# Shaping a nanobody against a GGDEF domain protein

Target, from a diguanylate cyclase (GGDEF) domain-containing protein of Arboricoccus pini: MHFFAFYDVLTGLPNRRLFLEKLLQSLEHARVINGMVAVLLLDLDRFRLINESLGFATGDQVLSAVAGRLVAQLGEQETTARLSSDEFIILVPNVGSVEAAGKMARHLLETIRSGLVLADHELSL

Starting nanobody: QVQLVESGGGLVQPGGSLRLSCAASGFTGIIYLMGWYRQAPGKQRELVARFDILGSTNYADSVKGRFTISGDNAKNTVYLQMNSLKPEDTAVYYCNAVTISPGFVVRVYDYWGQGTQVTVSS

Predicted structure:
């Protein structure tokens, strides 16, 4: 496997390409079991300001910290990817209910905001 | 709701060609798989060809090199070009679309057309 073809160099997270491949696998499984998949999008509202005020090295540290918190908070079943400079996306391949997915999203946001400057996010497909 | 309308079936001699079309309409989400299945009398429905939104294709071994699946994103249409047709290709051909619902919690829905008859006889 070519690491750079599937992974973000800064954070070590899957990139968009690997995320989409994992998403297609999860959707096929959900089709078979008549299940549900959740996709969460996280935007860092003030990331540009961090780069401008504190430099790109600090910005890179923030991105790595966010990546680490996401991975630590999520299990092996979930996939976290970095889509762009300030966007992360999370795949939850088998959710029990809409309510459970919403609770997970709120908990994740609260954990990431602790000690970091993060923006609110909206999930969309 | 999603409607799948097949066309292009018919009667053809062995070695001939047909082009099937399937137009999708009425969807509220994203179609992430589209393809063709076929069912001959007394047999199970089998995959013929399909593709996904990443451009990956999958063909049954019995049609590789003879059939080509393609899509037209502007028209939400998938085509099956069938060349070098054999009597064994005689079947009802069904269009299949697999969609995902809008929103952050996603359900998968599976849709089928009514089918179009392809008959290859000498």
């Amino acid at each position: 496997m070519h690491f750079f073809a599937f992974y973000d160099v800064l954070t070590g997270l899957p990139n968009r390409r690997l995320f989409l491949e994992k998403l297609l696998q999860s959707l096929e499984h959900a089709r078979v079991i008549n299940g549900m998949v959740a996709v969460l999008l996280l935007d860092l509202d003030r990331f540009r300001l961090i780069n401008e005020s504190l430099g790109f090295a600090t910005g890179d540290q923030v991105l790595s910290a966010v990546a680490g918190r996401l991975v630590a908070q999520l299990g092996e079943q979930e996939t976290t990817a970095r889509l762009s400079s300030d966007e992360f996306i999370i795949l939850v391949p088998n959710v029990g209910s809409v309510e459970a997915a919403g609770k997970m999203a709120r908990h994740l946001l609260e954990t990431i905001r602790s000690g970091l400057v993060l923006a609110d996010h909206e999930l969309s497909l | 709701q999603v409607q799948l309308v097949e066309s292009g079936g018919g009667l053809v001699q062995p070695g001939g060609s047909l082009r099937l079309s399937c137009a999708a309409s009425g969807f509220t989400g994203i179609i992430y798989l589209m393809g063709w299945y076929r069912q001959a009398p007394g047999k199970q429905r089998e995959l013929v060809a399909r593709f996904d939104i990443l451009g990956s294709t999958n063909y049954a071994d019995s049609v590789k090199g003879r059939f080509t699946i393609s899509g037209d994103n502007a028209k939400n249409t998938v085509y099956l070009q069938m060349n070098s047709l054999k009597p064994e290709d005689t079947a009802v051909y069904y269009c299949n679309a697999v969609t995902i619902s809008p929103g952050f919690v996603v359900r998968v829905y599976d849709y089928w057309g009514q089918g179009t008859q392809v008959t290859v006889s000498s």

The site includes a target helix bearing hydrophobic L20, L24 and L27 and charged E21, E28 and R31. A loop containing N34 and M36 leads into the strand V37 to L40, and another helix supplies V98, A101 and G102. The binder's CDR1 and CDR2 loops start against the first helix, while CDR3 spans both helices and the strand. Numbering is sequential along each chain and follows no antibody scheme.

Every structure here, and every gain, loss or tie, is computed rather than measured.

## Round 1

What does V105->W in CDR3 do?

Result: The swap is predicted to weaken binding and is dropped. Valine rests against the target's M36 and V98, whereas the tryptophan variant cannot be placed reliably. The double ring may be too bulky here.

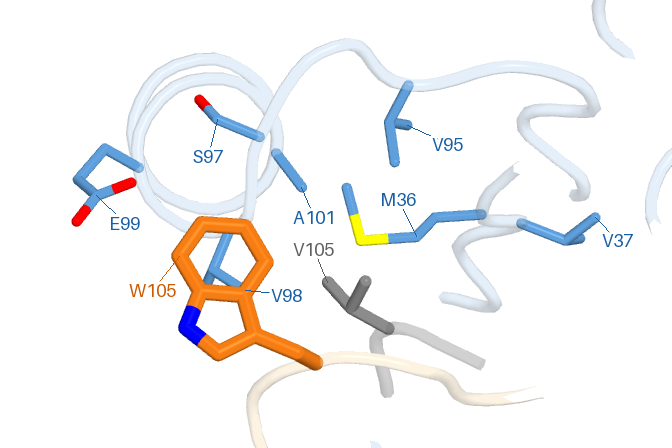
V105->W laid onto the earlier pose, with the old side chain gray, the new one orange, and target residues, including M36 and V98, blue. Here and below, any dashes link polar atoms that lie close in one sampled model; the text counts only contacts that most of the models share.

## Round 2

How does V98->A in the binder's CDR3 fare?

Result: It comes out ahead in the prediction and becomes the best design so far. Valine presses against target R31, which alanine only grazes, and binder R107 gains a hydrogen bond to the backbone of target N34. A smaller side chain may let the loop settle more comfortably.

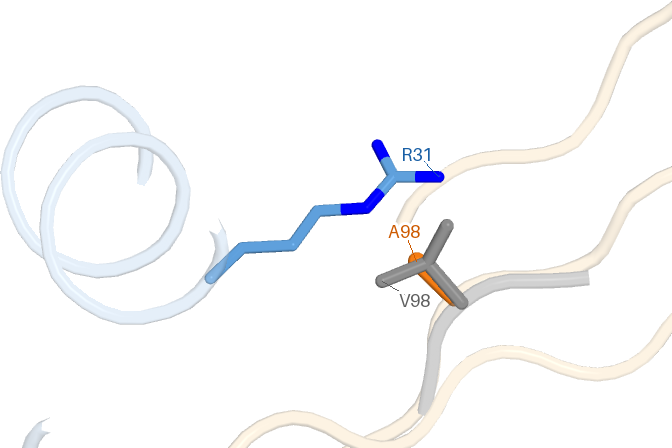
V98->A beside target R31.

## Round 3

What follows from V106->F in CDR3?

Result: Predicted binding is about the same, so valine stays. Both residues form a backbone hydrogen bond with target V37. The ring trades valine's packing against V37 for contact with target L27 and V39, apparently an even hydrophobic exchange.

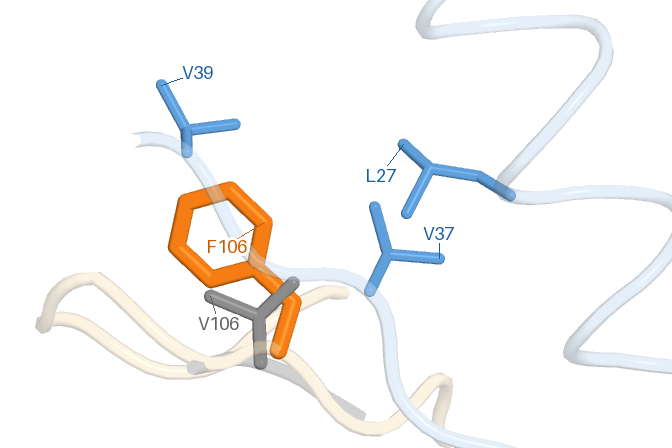
V106->F with target L27, V37 and V39.

## Round 4

What is the effect of D52->F in CDR2?

Result: This is a poorer predicted binder and is set aside. Aspartate touches target L24, but phenylalanine lies against target E28, and binder Y32 also loses L24. A large nonpolar ring probably fits badly beside that glutamate and disturbs its neighbors.

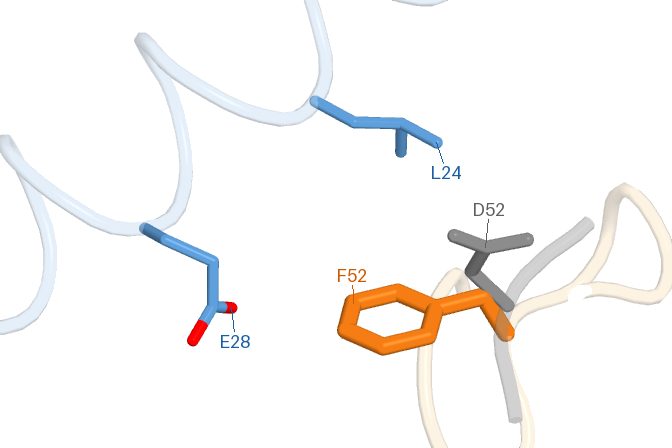
D52->F with target L24 and E28.

## Round 5

How does F104->L in CDR3 compare?

Result: The swap is expected to hurt, so phenylalanine remains. Leucine keeps the backbone hydrogen bond with target V39 and contact with L40 and A101, but misses G102. Binder V106 also loses its packing against target V37, and binder R107 its bond to the N34 backbone, suggesting a shift along the loop.

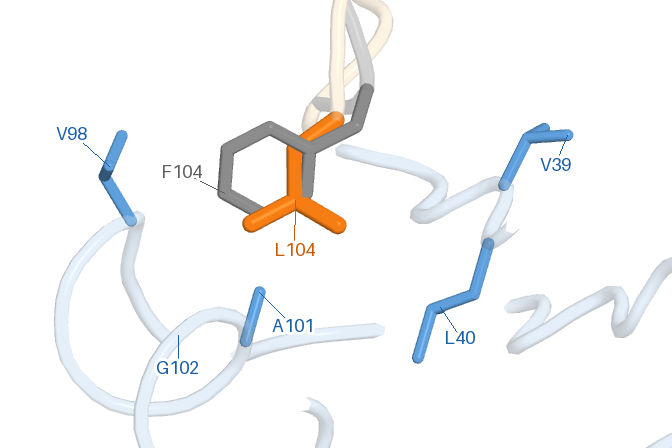
F104->L with target V39, L40, A101 and G102.

## Round 6

What about F104->Y at the same position?

Result: The prediction is essentially level, and the swap is not kept. Tyrosine holds the bond to target V39 and contact with L40 while giving up A101 and G102. Lost contacts alone therefore cannot explain leucine's result; the aromatic ring may be what matters.

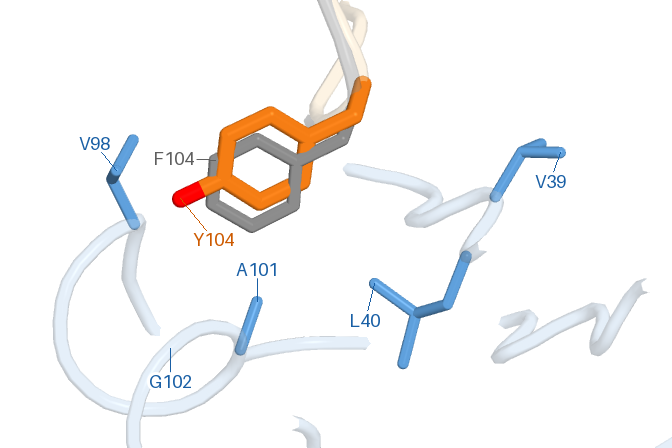
F104->Y with target V39, L40, A101 and G102.

## Round 7

What happens with V105->I/R107->F in CDR3?

Result: The variant is far less likely to bind, by the model, and is discarded. Beforehand, V105 touches target M36 and V98, while R107 lies along M36 and hydrogen-bonds to N34. Afterward, no dependable pose emerges. Phenylalanine lacks arginine's hydrogen-bonding side chain, but neither swap can be blamed alone.

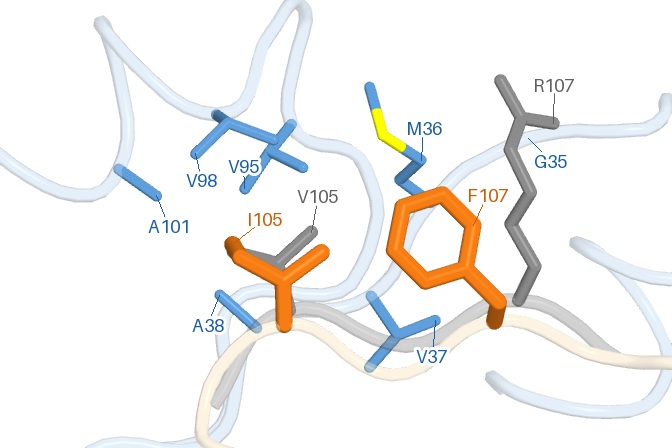
V105->I/R107->F near target G35, M36 and V98.

## Round 8

What does Y32->V in CDR1 bring?

Result: It comes out far behind in the prediction, so tyrosine stays. Y32 covers target L24 and L27, and with valine the model finds no convincing placement for the binder. A short, branched side chain probably cannot span those leucines.

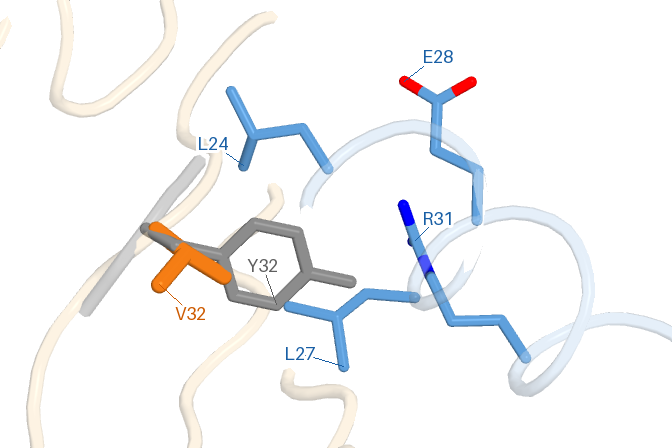
Y32->V with target L24, L27, E28 and R31.

## Round 9

How does the design respond to I31->L in CDR1?

Result: Predicted binding hardly moves, and isoleucine is retained. Neither residue touches the target consistently, which may explain the tie.

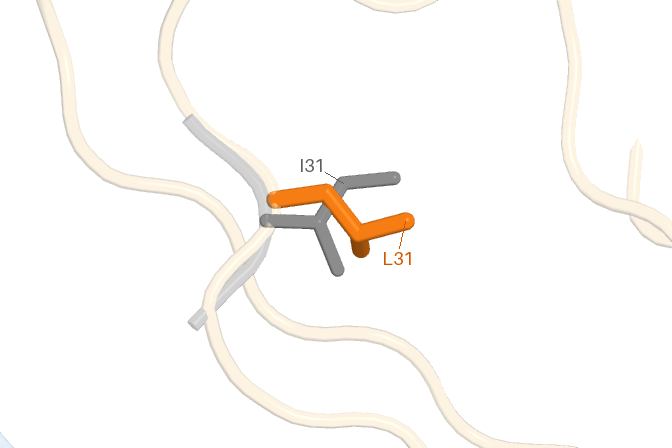
I31->L, with no target residue near enough to draw.

## Round 10

What comes of R50->T/D52->N in CDR2?

Result: The pair is predicted to strengthen binding, and both swaps join A98 in the best design so far. R50 forms a salt bridge with target E28 but sits near the like-charged R31; threonine makes no lasting contact. N52 preserves aspartate's contact with target L24, and binder Y32 now also leans on E28. Relief of repulsion may outweigh the lost bridge, though the two swaps' effects cannot be separated.

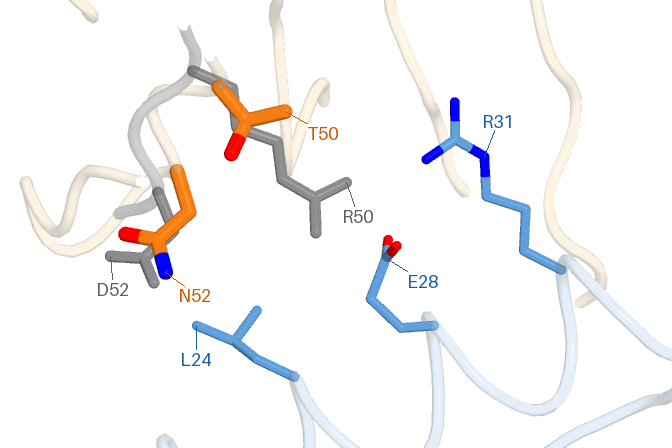
R50->T/D52->N with target L24, E28 and R31.

## Round 11

How does I53->Y in CDR2 turn out?

Result: It gives a better predicted binder and is carried forward. Isoleucine touches only target L24, whereas tyrosine lies against L20 and L24 and hydrogen-bonds to their backbone. Binder L54 gains contact with target E21, although binder D110 loses its packing against R31. A ring tipped with a hydroxyl seems to suit both the helix's greasy side chains and its polar backbone.

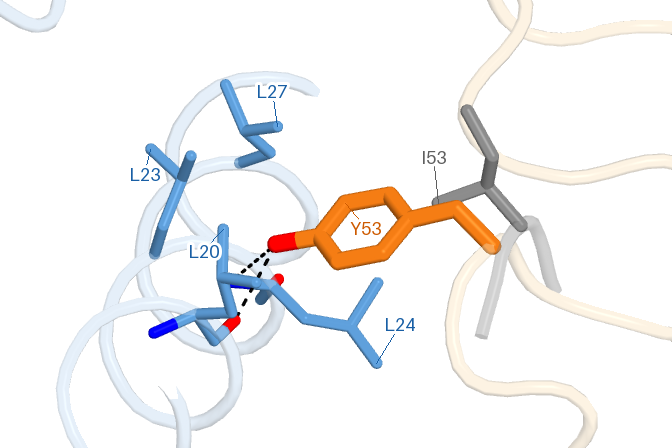
I53->Y with target L20, L23, L24 and L27.

## Round 12

Where does Y53->W leave the design?

Result: Tryptophan falls behind in the prediction, so tyrosine stays. The larger ring meets target L23 and L27 in place of L20 and L24, and the bonds to the helix backbone disappear. Binder A98 also loses contact with target R31. Extra hydrophobic surface apparently cannot replace tyrosine's fit and hydrogen bonding.

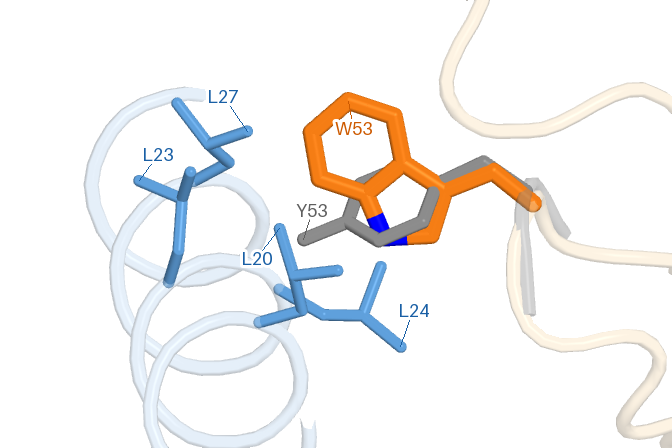
Y53->W with target L20, L23, L24 and L27.

## Round 13

What does F104->L do now that CDR2 has changed?

Result: It is again predicted to weaken binding and is rejected. Leucine keeps the contacts with target V39, L40 and A101 but misses G102. No losses appear elsewhere this time, which supports a local preference for a ring.

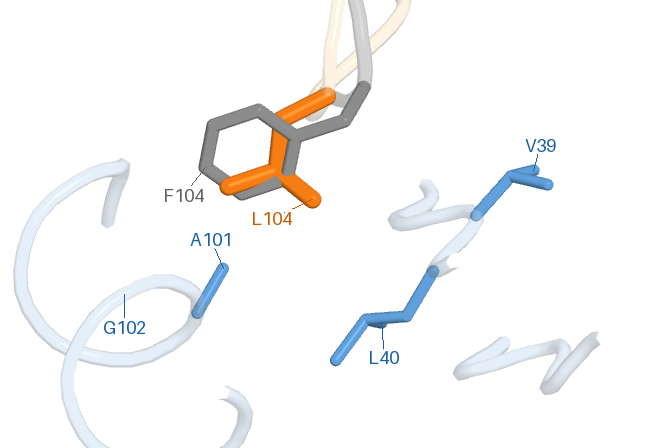
F104->L beside target V39, L40, A101 and G102.

## Round 14

What is the outcome of V108->L in CDR3?

Result: The swap is expected to hurt greatly and is dropped. Valine nestles against target L27 and R31, while leucine meets A30 and R31. Binder Y32 loses its contacts with target L24 and E28, including a hydrogen bond to E28. The longer side chain may lever the binder away from the helix.

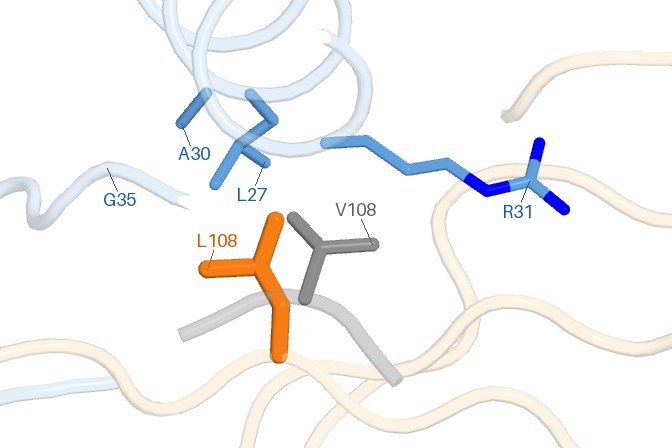
V108->L with target L27, A30 and R31.

## Round 15

How does V106->P in CDR3 perform?

Result: This is a much poorer predicted binder, and valine stays. V106 touches target V37 and pairs with its backbone, but the proline variant has no trustworthy pose. Proline lacks an amide hydrogen and restricts the backbone, so it probably breaks the pairing that valine and phenylalanine both allow.

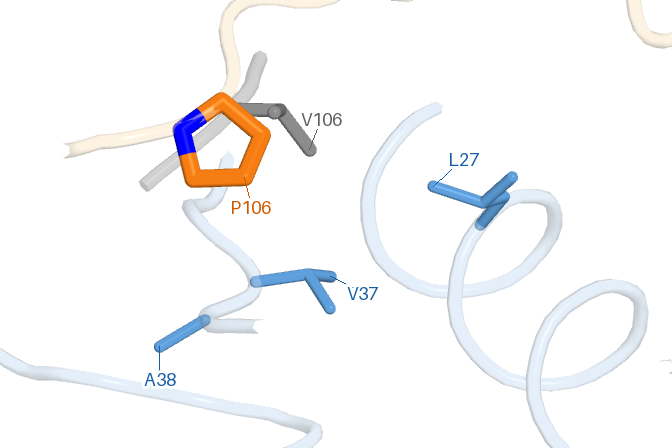
V106->P laid onto the earlier pose, with target L27, V37 and A38.

## Round 16

What happens with I100->L in CDR3?

Result: The two roughly tie in the prediction, and isoleucine remains. Both touch target L27, which seems to accept either branching pattern.

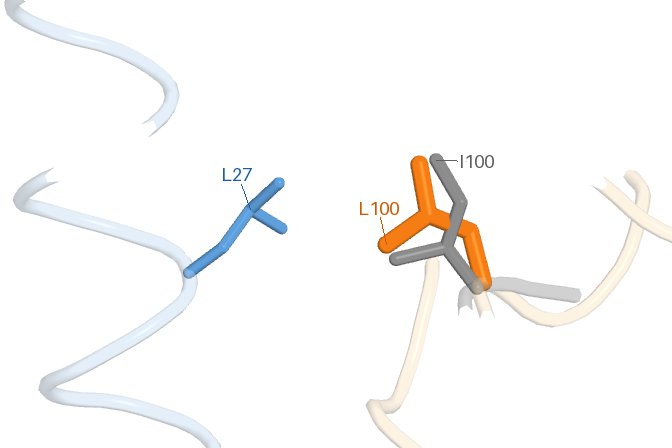
I100->L beside target L27.

## Round 17

What does L33->N/V105->I, spanning CDR1 and CDR3, do?

Result: Expected binding is about unchanged, and neither swap is kept. Position 33 only brushes target E28 and R31 either way, and I105 keeps valine's contacts with target M36 and V98. Binder F104 gains target A38 and A105, while binder R107 loses its bond to the N34 backbone. Tolerance of I105 here hints that R107->F drove the loss in round 7, though the designs differ elsewhere too.

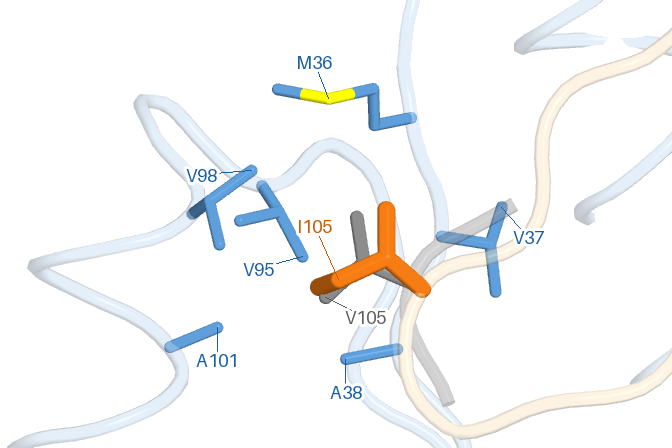
V105->I near target M36, V37 and V98.

## What this target wants

The best design overall, from round 11, carries R50->T/D52->N/I53->Y/V98->A. It comes out far ahead of the start in the prediction, and its interface is modelled with moderate confidence.

Final nanobody: QVQLVESGGGLVQPGGSLRLSCAASGFTGIIYLMGWYRQAPGKQRELVATFNYLGSTNYADSVKGRFTISGDNAKNTVYLQMNSLKPEDTAVYYCNAATISPGFVVRVYDYWGQGTQVTVSS

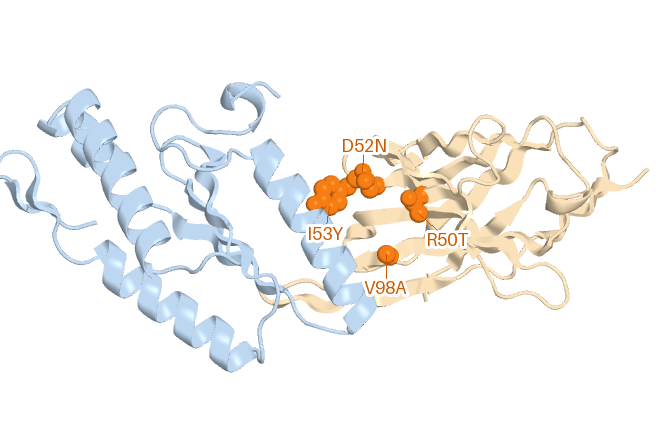
The final complex, with the target pale blue, the binder pale orange and the changed side chains as orange spheres.

Along the target strand, the predictions favor backbone pairing of binder positions 104 and 106 with target V39 and V37. They prefer phenylalanine or tyrosine at 104 and a compact hydrophobic residue at 105, and accept valine or phenylalanine at 106. Binder R107, reaching target N34 and M36, is probably worth keeping.

On the leucine-rich helix, they favor binder tyrosines at 32 and 53, which combine packing with hydrogen bonds, plus isoleucine or leucine at 100 and valine at 108. Target R31 is met by the binder's small A98, a hydrogen bond from N96 and a salt bridge from D110. Uncharged polar residues at binder positions 50 and 52 are favored as a pair.

The predictions argue against large rings at binder positions 52 and 105, tryptophan at 53, leucine at 104 or 108, valine at 32 and proline at 106.